# Designing a minibinder against a bacterial cupin

The target is a bacterial quercetin dioxygenase-like cupin family protein.

Target sequence: MARFLIRVPAKETNGAYSVTEFLLNPGDSTFVHQQEKEDEYLLVLDGTAKILCGDKTFEAKAGTTVSLPRDVPHAWGNPTDAPLRVIITAVPGGCEEALQMIATNGDRVDLQEIGKKYAVKLVGPPMLGGR

Starting binder sequence: NLAVYREAWSGVTDRASDALKAAGVSVSERNRILADVLDFLGRARERAQNDGDAGDDSWDATVDVDADDKTVTVTIDLTLNGVKSTFTATFPR

Predicted complex (target, then binder):
């Protein structure tokens, strides 16, 4: 399971944005999803990410910033044998609260219900398979 | 055309989730089944794009969950732009 650290919660920016760091093990990925409320900007800090955005699939290496616009299906993950570190900036902020609920409640988190609460639609399975 | 697929995805996944909850299926298992349902919906979209009528922007679905003390069976019958697809899965409880 990926680990995360909320570096700048939306509360600290009056809701304008949030900044969250993720550490992904080899093979970790998001579901394919789309967000109704937020644009996201992914910066690769270390390692290489595989990105699906709309109809495009590509890899992004350290130093690359990727735009993940709202209402566009996207996913990201670690296709490599090494750790992946990324920063997600969400504009506006608020969706990072879902991560806290997942961390607090573990395997008791109903993914469909949390998606509805934060206006995130799951539109495909985990990008790198059902690990 | 994206709107009809988005509506079908939301409707099918919501109905499956609600039926699995009502049947007492654990959150962990519901999340696993959701991934399989999303994969099925992706394949159903491909079939509809290949075989469907270009002017038929419609969907209809039935979702049935049958559970006993040993197993859960989920059946989804989806018609998407006139093209029929069926998902069936049986899981231990």
């Amino acid at each position: 399971m990926a680990r995360f650290l909320i570096r700048v919660p939306a509360k600290e920016t009056n809701g304008a944005y949030s900044v969250t760091e993720f550490l992904l093990n080899p093979g970790d990925s998001t579901f394919v999803h789309q967000q109704e409320k937020e644009d996201e900007y992914l910066l690769v800090l270390d390692g290489t990410a595989k990105i699906l955005c709309g109809d495009k699939t590509f890899e992004a290496k350290a130093g690359t910033t990727v735009s993940l616009p709202r209402d566009v299906p996207h996913a990201w993950g670690n296709p490599t044998d090494a750790p992946l570190r990324v920063i997600i900036t969400a504009v506006p902020g608020g969706c990072e609260e879902a991560l806290q609920m997942i961390a607090t409640n573990g395997d008791r988190v109903d993914l469909q219900e949390i998606g509805k609460k934060y206006a995130v639609k799951l539109v495909g399975p985990p990008m790198l398979g059902g690990r | 055309n994206l709107a009809v697929y988005r509506e079908a995805w939301s409707g099918v996944t919501d109905r499956a989730s609600d039926a699995l909850k009502a049947a007492g299926v654990s959150v962990s298992e519901r999340n696993r089944i959701l991934a399989d349902v999303l994969d099925f919906l992706g394949r159903a979209r491909e079939r509809a794009q290949n075989d469907g009528d270009a002017g038929d922007d419609s969907w209809d679905a039935t979702v049935d969950v049958d559970a006993d003390d040993k197993t859960v069976t989920v059946t989804i019958d989806l018609t998407l732009n006139g093209v029929k697809s069926t998902f069936t899965a049986t899981f231990p409880r």

All structures and outcomes described here are computed predictions, not measurements.

## The two binder helices

Mutant 1, Arg6Glu + Asp14Tyr + Leu34Val, is predicted to be deleterious relative to the starting design. On binder helix 1, Arg6 originally grazes target Gln34 and Asp14 hydrogen-bonds to target Gln112, while Leu34 on helix 2 makes only light contact. The mutant cannot be placed reliably on the target, and the effects of charge reversal and altered size cannot be separated.

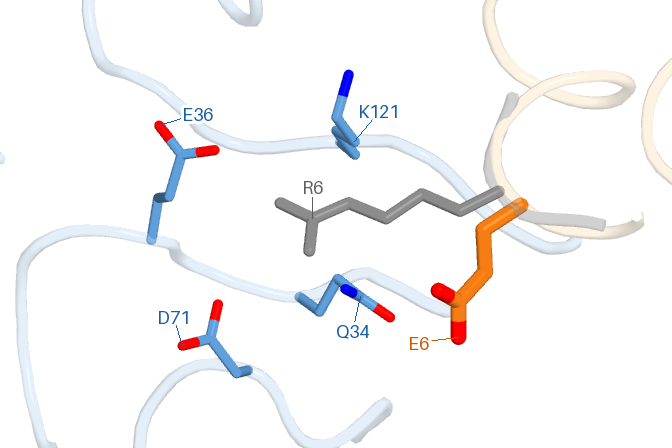
Arg6Glu is overlaid on the earlier pose near target Gln34, Glu36, Asp71 and Lys121, with the old side chain gray, the new one orange and target residues blue. Dashes in these pictures mark polar contacts in a single prediction; the text follows the consensus of the predictions, so the two can differ.

Mutant 2, Lys21Arg + Val27Met + Arg30Glu, ranks worse than the start. Binder Lys21 (helix 1) and Arg30 (helix 2) originally form salt bridges with target Glu113 and Asp110, respectively, and Val27 rests against target Arg108 and Asp110. No dependable binding mode emerges. Glutamate at position 30 would face a like charge, which is one possible cause.

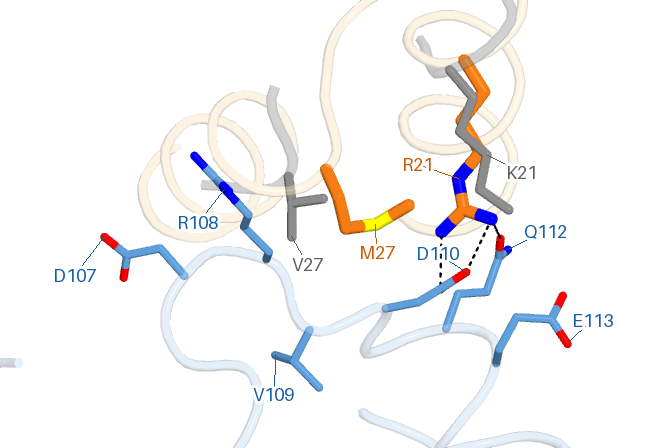
Val27Met and Lys21Arg are shown with target residues Asp107 to Asp110 and Glu113.

Mutant 3, Trp9Val + Asp14His + Asp39Ile, underperforms in silico. In the starting binder, Trp9 lies against target Val123, Asp14 bonds to target Gln112, and Asp39 brushes target Pro125. Valine offers much less nonpolar surface than tryptophan, but the new pose is too uncertain to support a specific explanation.

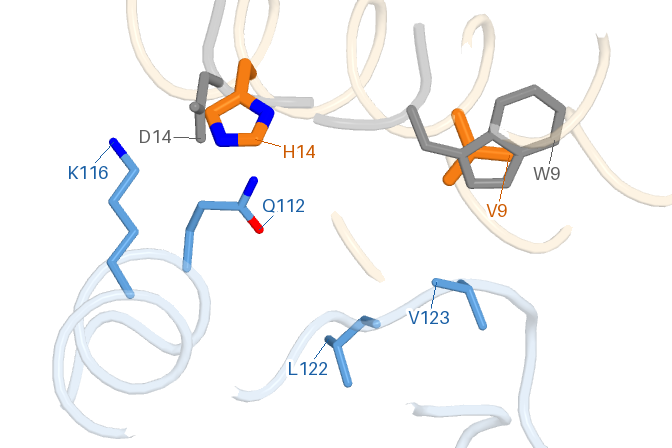
Trp9Val and Asp14His appear beside target Gln112, Lys116, Leu122 and Val123.

Mutant 4, Val27Ile + Ser28Ala + Thr86Arg, is predicted to be neutral. Isoleucine keeps valine's contacts with the target loop and adds target Val109. Binder position 28 skims target Asp107 before and after, and position 86, on strand 3, has no lasting contact.

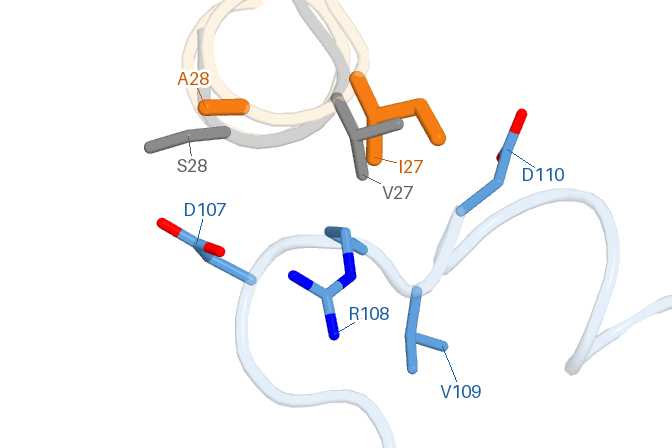
Val27Ile and Ser28Ala face the target loop from Asp107 to Asp110.

Mutant 5, Trp9Phe + Glu46Arg, ranks level with the start. Binder Phe9 still covers target Val123 and also reaches Gly124, suggesting that a smaller aromatic ring can serve here. Position 46, on binder helix 2, engages the target with neither side chain.

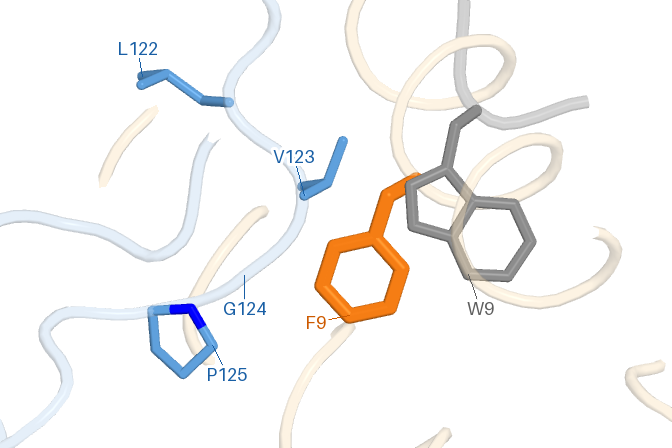
Trp9Phe is shown against target Leu122, Val123, Gly124 and Pro125.

Mutant 6, Val27Ile + Ser28Ala, leaves the modelled interaction essentially unchanged. Its contacts match those of mutant 4, so Thr86Arg appears to make no difference there. None of the neutral replacements is carried forward.

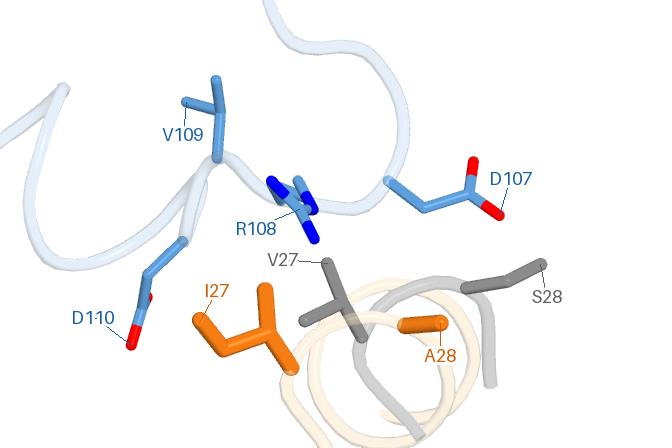
Val27Ile and Ser28Ala appear with target Asp107, Arg108, Val109 and Asp110.

## Polar contacts along the target loop and helix

Mutant 7, Lys21Gln + Leu34Ile, gives a predicted loss. Uncharged glutamine cannot keep the salt bridge to target Glu113, and isoleucine moves the branch point of a side chain that lightly touches target Leu111, Gln112 and Leu122. With no reliable pose, either change could be responsible.

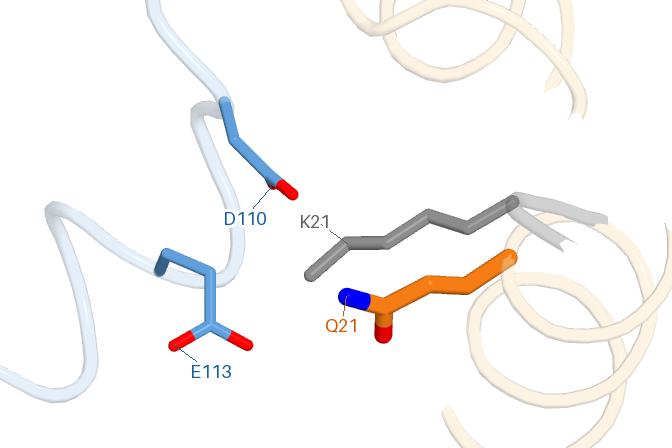
Lys21Gln is shown near target Asp110 and Glu113.

With mutant 8, Arg6Leu + Asn31Val, the modelled interaction gets weaker. Asn31, on binder helix 2, originally hydrogen-bonds to the backbone of target Val109 and Leu111, whereas Arg6 is peripheral. Valine has no amide to make such bonds, which may help explain why the mutant finds no convincing position.

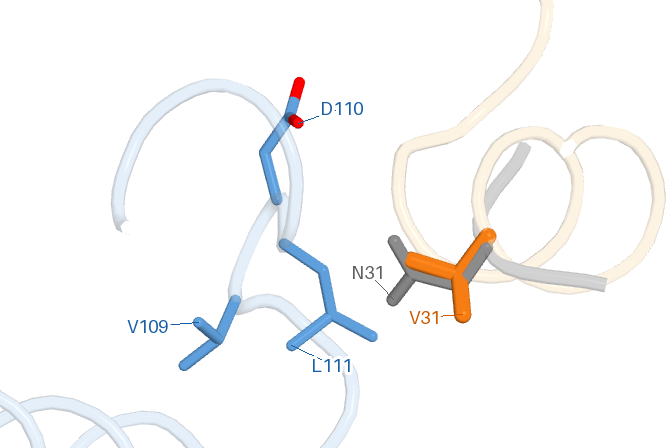
Asn31Val is superimposed on the earlier pose beside target Val109, Asp110 and Leu111.

Mutant 9, Ser17Gln + Asn31Phe + Asp39Asn, ranks worse. It enlarges binder Ser17, which sits against target Gln112, removes the Asn31 amide, and neutralizes a charge near target Pro125. Crowding and lost hydrogen bonds are both plausible, although the new geometry is unresolved.

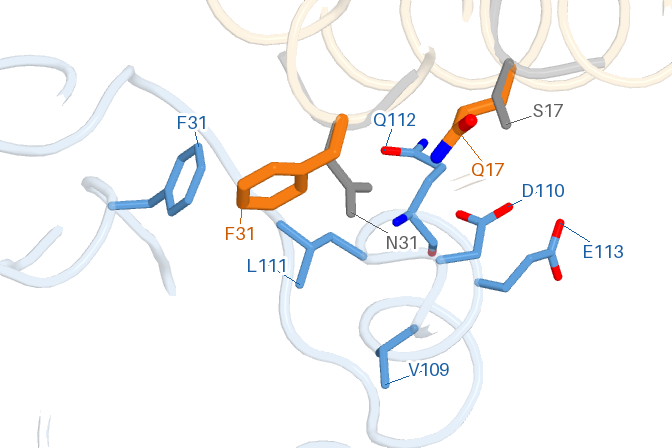
Asn31Phe and Ser17Gln are overlaid on the earlier pose near target Phe31 and Val109 to Glu113.

Mutant 10, Asp14Trp + Lys21Phe + Ala35Met, is predicted to be deleterious. Aromatic rings replace the binder's partners for target Gln112 and Glu113, and methionine replaces an alanine that just reaches target Phe31. No trustworthy pose results, perhaps because large rings suit the polar face of the target helix poorly.

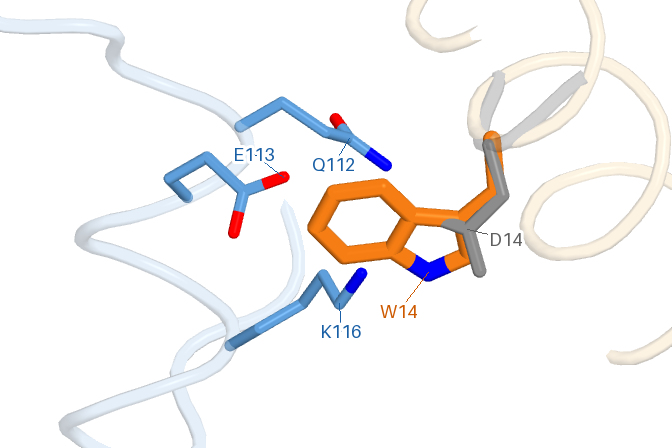
Asp14Trp is placed on the earlier pose beside target Gln112, Glu113 and Lys116.

Mutant 11, Ser28Ala + Ala54Ser + Ser58Thr, is neutral in silico. Binder position 28 keeps its faint contact with target Asp107, and loop positions 54 and 58 have no stable contact before or after. The start remains the best design so far.

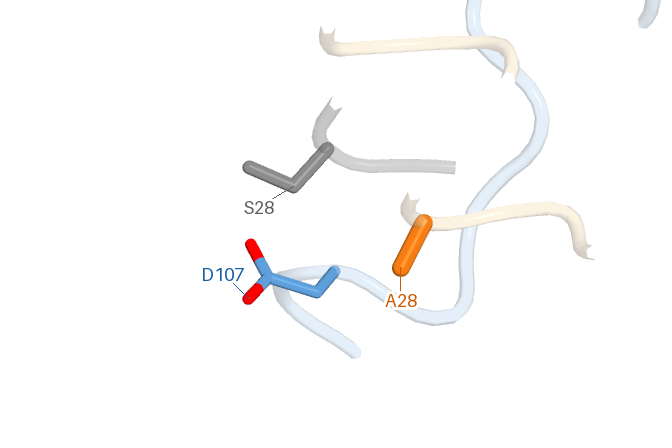
Ser28Ala is shown next to target Asp107.

## Between the target strands and helix

Mutant 12, Lys21Ala + Leu34Val + Leu38Ala, gives a large predicted gain and becomes the best design so far. Binder Ala21 gives up the salt bridge, Val34 only grazes target Gln112, and Ala38 on helix 2 loses leucine's packing against target Phe31, Leu122 and Gly124.

The binder also shifts. Its Arg6 now hydrogen-bonds to the backbone of target Gly54, Glu7 forms a salt bridge with target Lys121, and Trp9 reaches target Leu122. In exchange, binder Asp14 loses its bond to target Gln112, and Asn31 loses its bond and packing with target Leu111. Smaller side chains may let the helices settle into a better fit, but no single replacement can be credited.

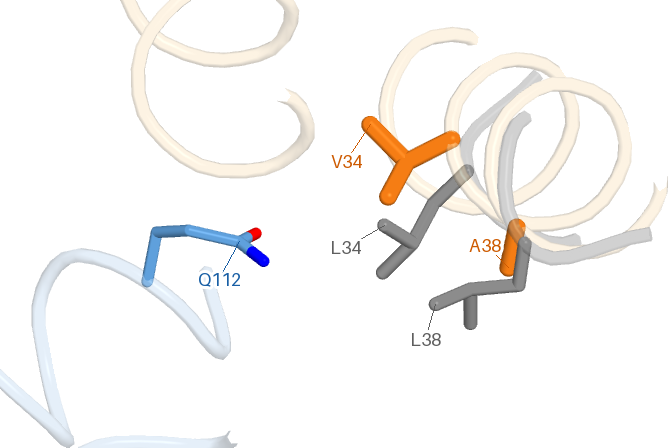
Leu38Ala and Leu34Val are shown with target Gln112, with the old binder overlaid on the new pose.

Mutant 13, Arg6Leu + Trp9Phe + Val27Ile, ranks far worse than mutant 12 and has no reliable pose. Before the change, binder Arg6 bonds to target Gly54 and lies on Pro73 and Val123, Trp9 covers target Phe31 and Leu122 to Pro125, and Val27 meets the target loop. The latter two replacements occur in neutral mutants of the start, so suspicion falls on Arg6Leu, although the shifted pose weakens that comparison.

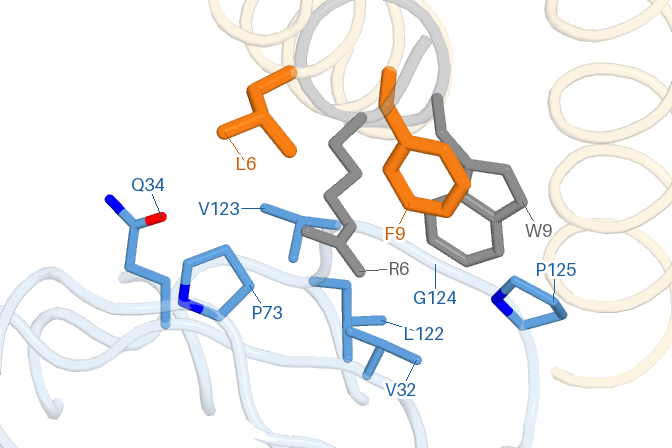
Trp9Phe and Arg6Leu appear with target Val32, Gln34, Pro73 and Leu122 to Pro125.

Mutant 14, Val34Tyr + Ala38Leu, produces a large predicted loss. Two helix 2 side chains with little or no target contact both grow, and the binder's placement becomes uncertain. Because they lie one turn apart, their combined bulk may obstruct the shifted pose.

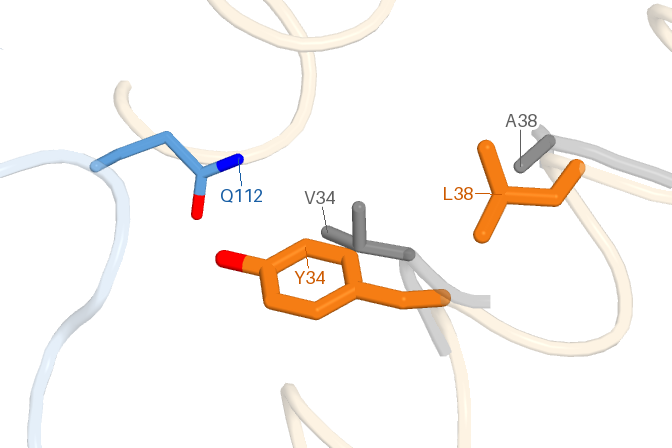
Ala38Leu and Val34Tyr are superimposed on the earlier pose near target Gln112.

Mutant 15, Ala21Lys + Glu46Arg, is predicted to be beneficial, and both replacements are carried forward. Where alanine has no lasting contact, binder Lys21 lies against target Glu113 and restores the salt bridge. Position 46 still has no steady partner. Charge pairing is the likelier explanation, although the lysine is not tested alone.

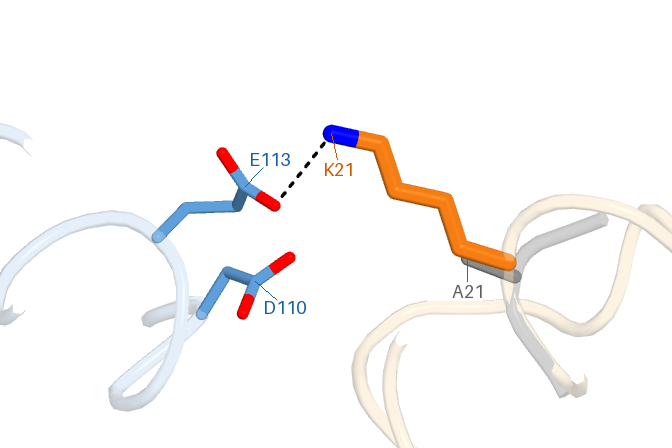
Ala21Lys is shown with target Asp110 and Glu113.

With mutant 16, Trp9Ile + Asn31Leu, the modelled interaction gets much weaker than in mutant 15. The binder loses both the ring that covers the target strand and the amide that bonds to the backbone of target Val109. Aliphatic side chains reproduce neither feature, and either loss could account for the lack of a settled pose.

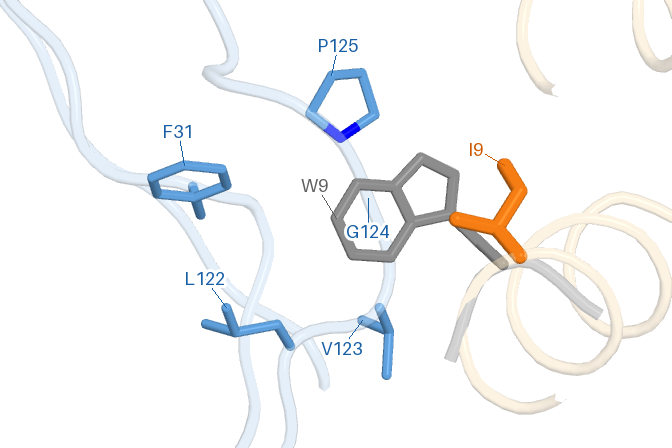
Trp9Ile is overlaid on the earlier pose against target Phe31 and Leu122 to Pro125.

Mutant 17, Trp9Phe + Val34Tyr + Arg45Gln, outperforms mutant 15 in silico and becomes the best design so far. Binder Phe9 keeps tryptophan's partners, and position 45 newly brushes target Pro125. Where valine only skims target Gln112, Tyr34 lies against both Gln112 and Asp110 and hydrogen-bonds to the latter.

Elsewhere, binder Asp14 regains its bond to target Gln112, Ser28 settles on target Asp107, and Asp18 no longer sits close to the like-charged target Glu113. Against this, binder Lys21 approaches target Lys116, and the polar links from binder Glu7 and Ser10 to target Lys121 and Leu122 disappear. Credit cannot be divided among the replacements, but the contrast with mutant 14 suggests that Tyr34 depends on its surroundings, possibly on a small residue at position 38.

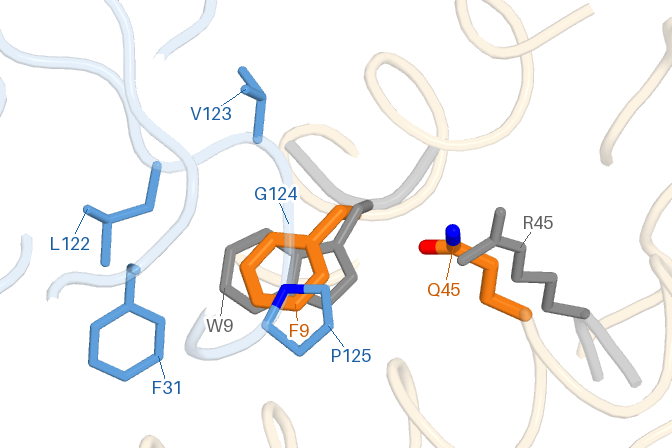
Trp9Phe and Arg45Gln appear beside target Phe31 and Leu122 to Pro125.

## The flanks of the interface

Mutant 18, Arg6Tyr + Thr13Ser + Val27Ser, ranks far worse than mutant 17. Binder Tyr6 keeps arginine's contacts with target Pro73 and Val123 and adds Val32, while position 13 still grazes target Gln112. Ser27 trades packing against target Arg108 and Val109 for hydrogen bonds to the backbone of Asp107 and Arg108. Binder Phe9 also loses target Phe31, and Asp14 loses its bond to target Gln112. The new contacts apparently do not repay these losses.

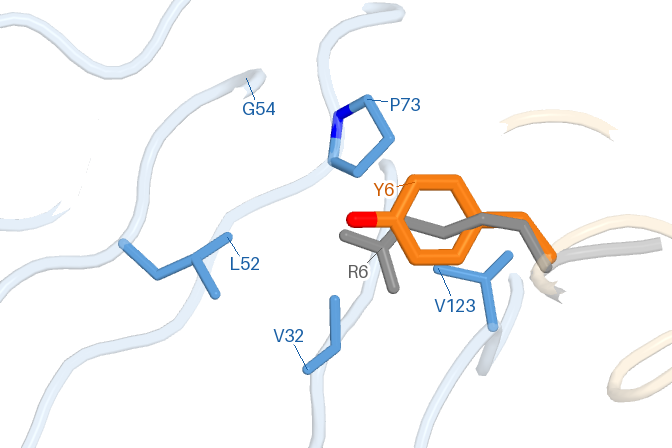
Arg6Tyr is shown among target Val32, Leu52, Gly54, Pro73 and Val123.

Mutant 19, Val27Lys + Tyr34Lys, is predicted to be strongly deleterious. Flexible, charged chains replace the valine resting on the target loop and the tyrosine bonded to target Asp110, and no credible pose remains. Lysine could in principle pair with that aspartate, but lost packing or repulsion from target Arg108 may outweigh the attraction.

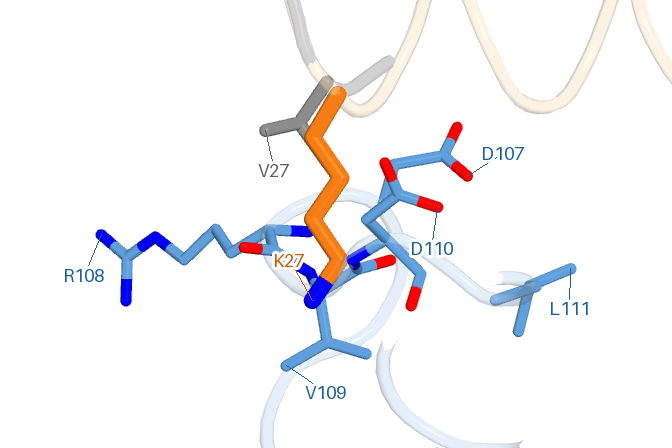
Val27Lys is placed on the earlier pose beside target Asp107 to Leu111.

## The interface as a whole

The best design overall is mutant 17, which ranks far better than the start. Its net changes are Trp9Phe + Leu34Tyr + Leu38Ala + Arg45Gln + Glu46Arg, and its interface is predicted with confidence.

Final binder sequence: NLAVYREAFSGVTDRASDALKAAGVSVSERNRIYADVADFLGRAQRRAQNDGDAGDDSWDATVDVDADDKTVTVTIDLTLNGVKSTFTATFPR

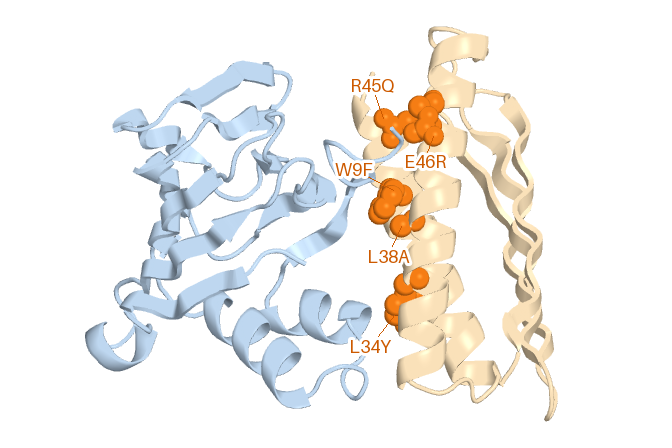
The final complex shows the target in pale blue and the binder in pale orange, with side chains that differ from the start as orange spheres.

On binder helix 1, the predictions favor an aromatic ring at position 9, either phenylalanine or tryptophan, over target Phe31 and the strand from Leu122 to Pro125. Beside it, Arg6 lies on target Pro73 and Val123, and Ser10 meets target Lys121. The target helix is best matched by polar partners: Asp14 for target Gln112 and Lys21 for target Glu113, although mutant 12 shows that neither link is indispensable.

On helix 2, they favor a compact hydrophobic residue at position 27 against the target loop, Arg30 opposite target Asp110, and Asn31 bonding to the backbone of target Val109 and Leu111. Tyrosine at position 34 supplies both packing and a hydrogen bond to target Asp110, in a design with alanine at position 38.

The predictions argue against aliphatic residues at binder position 9, hydrophobic residues at 31, serine or lysine at 27, an acid at 30, aromatic rings at 14, removal of Arg6, and bulk at 34 and 38 together. Each of these cautions is an inference from mutants with several replacements. More generally, the modelled interaction appears to depend on how the two helices fit as a whole, so trimming side chains can be as useful as adding contacts.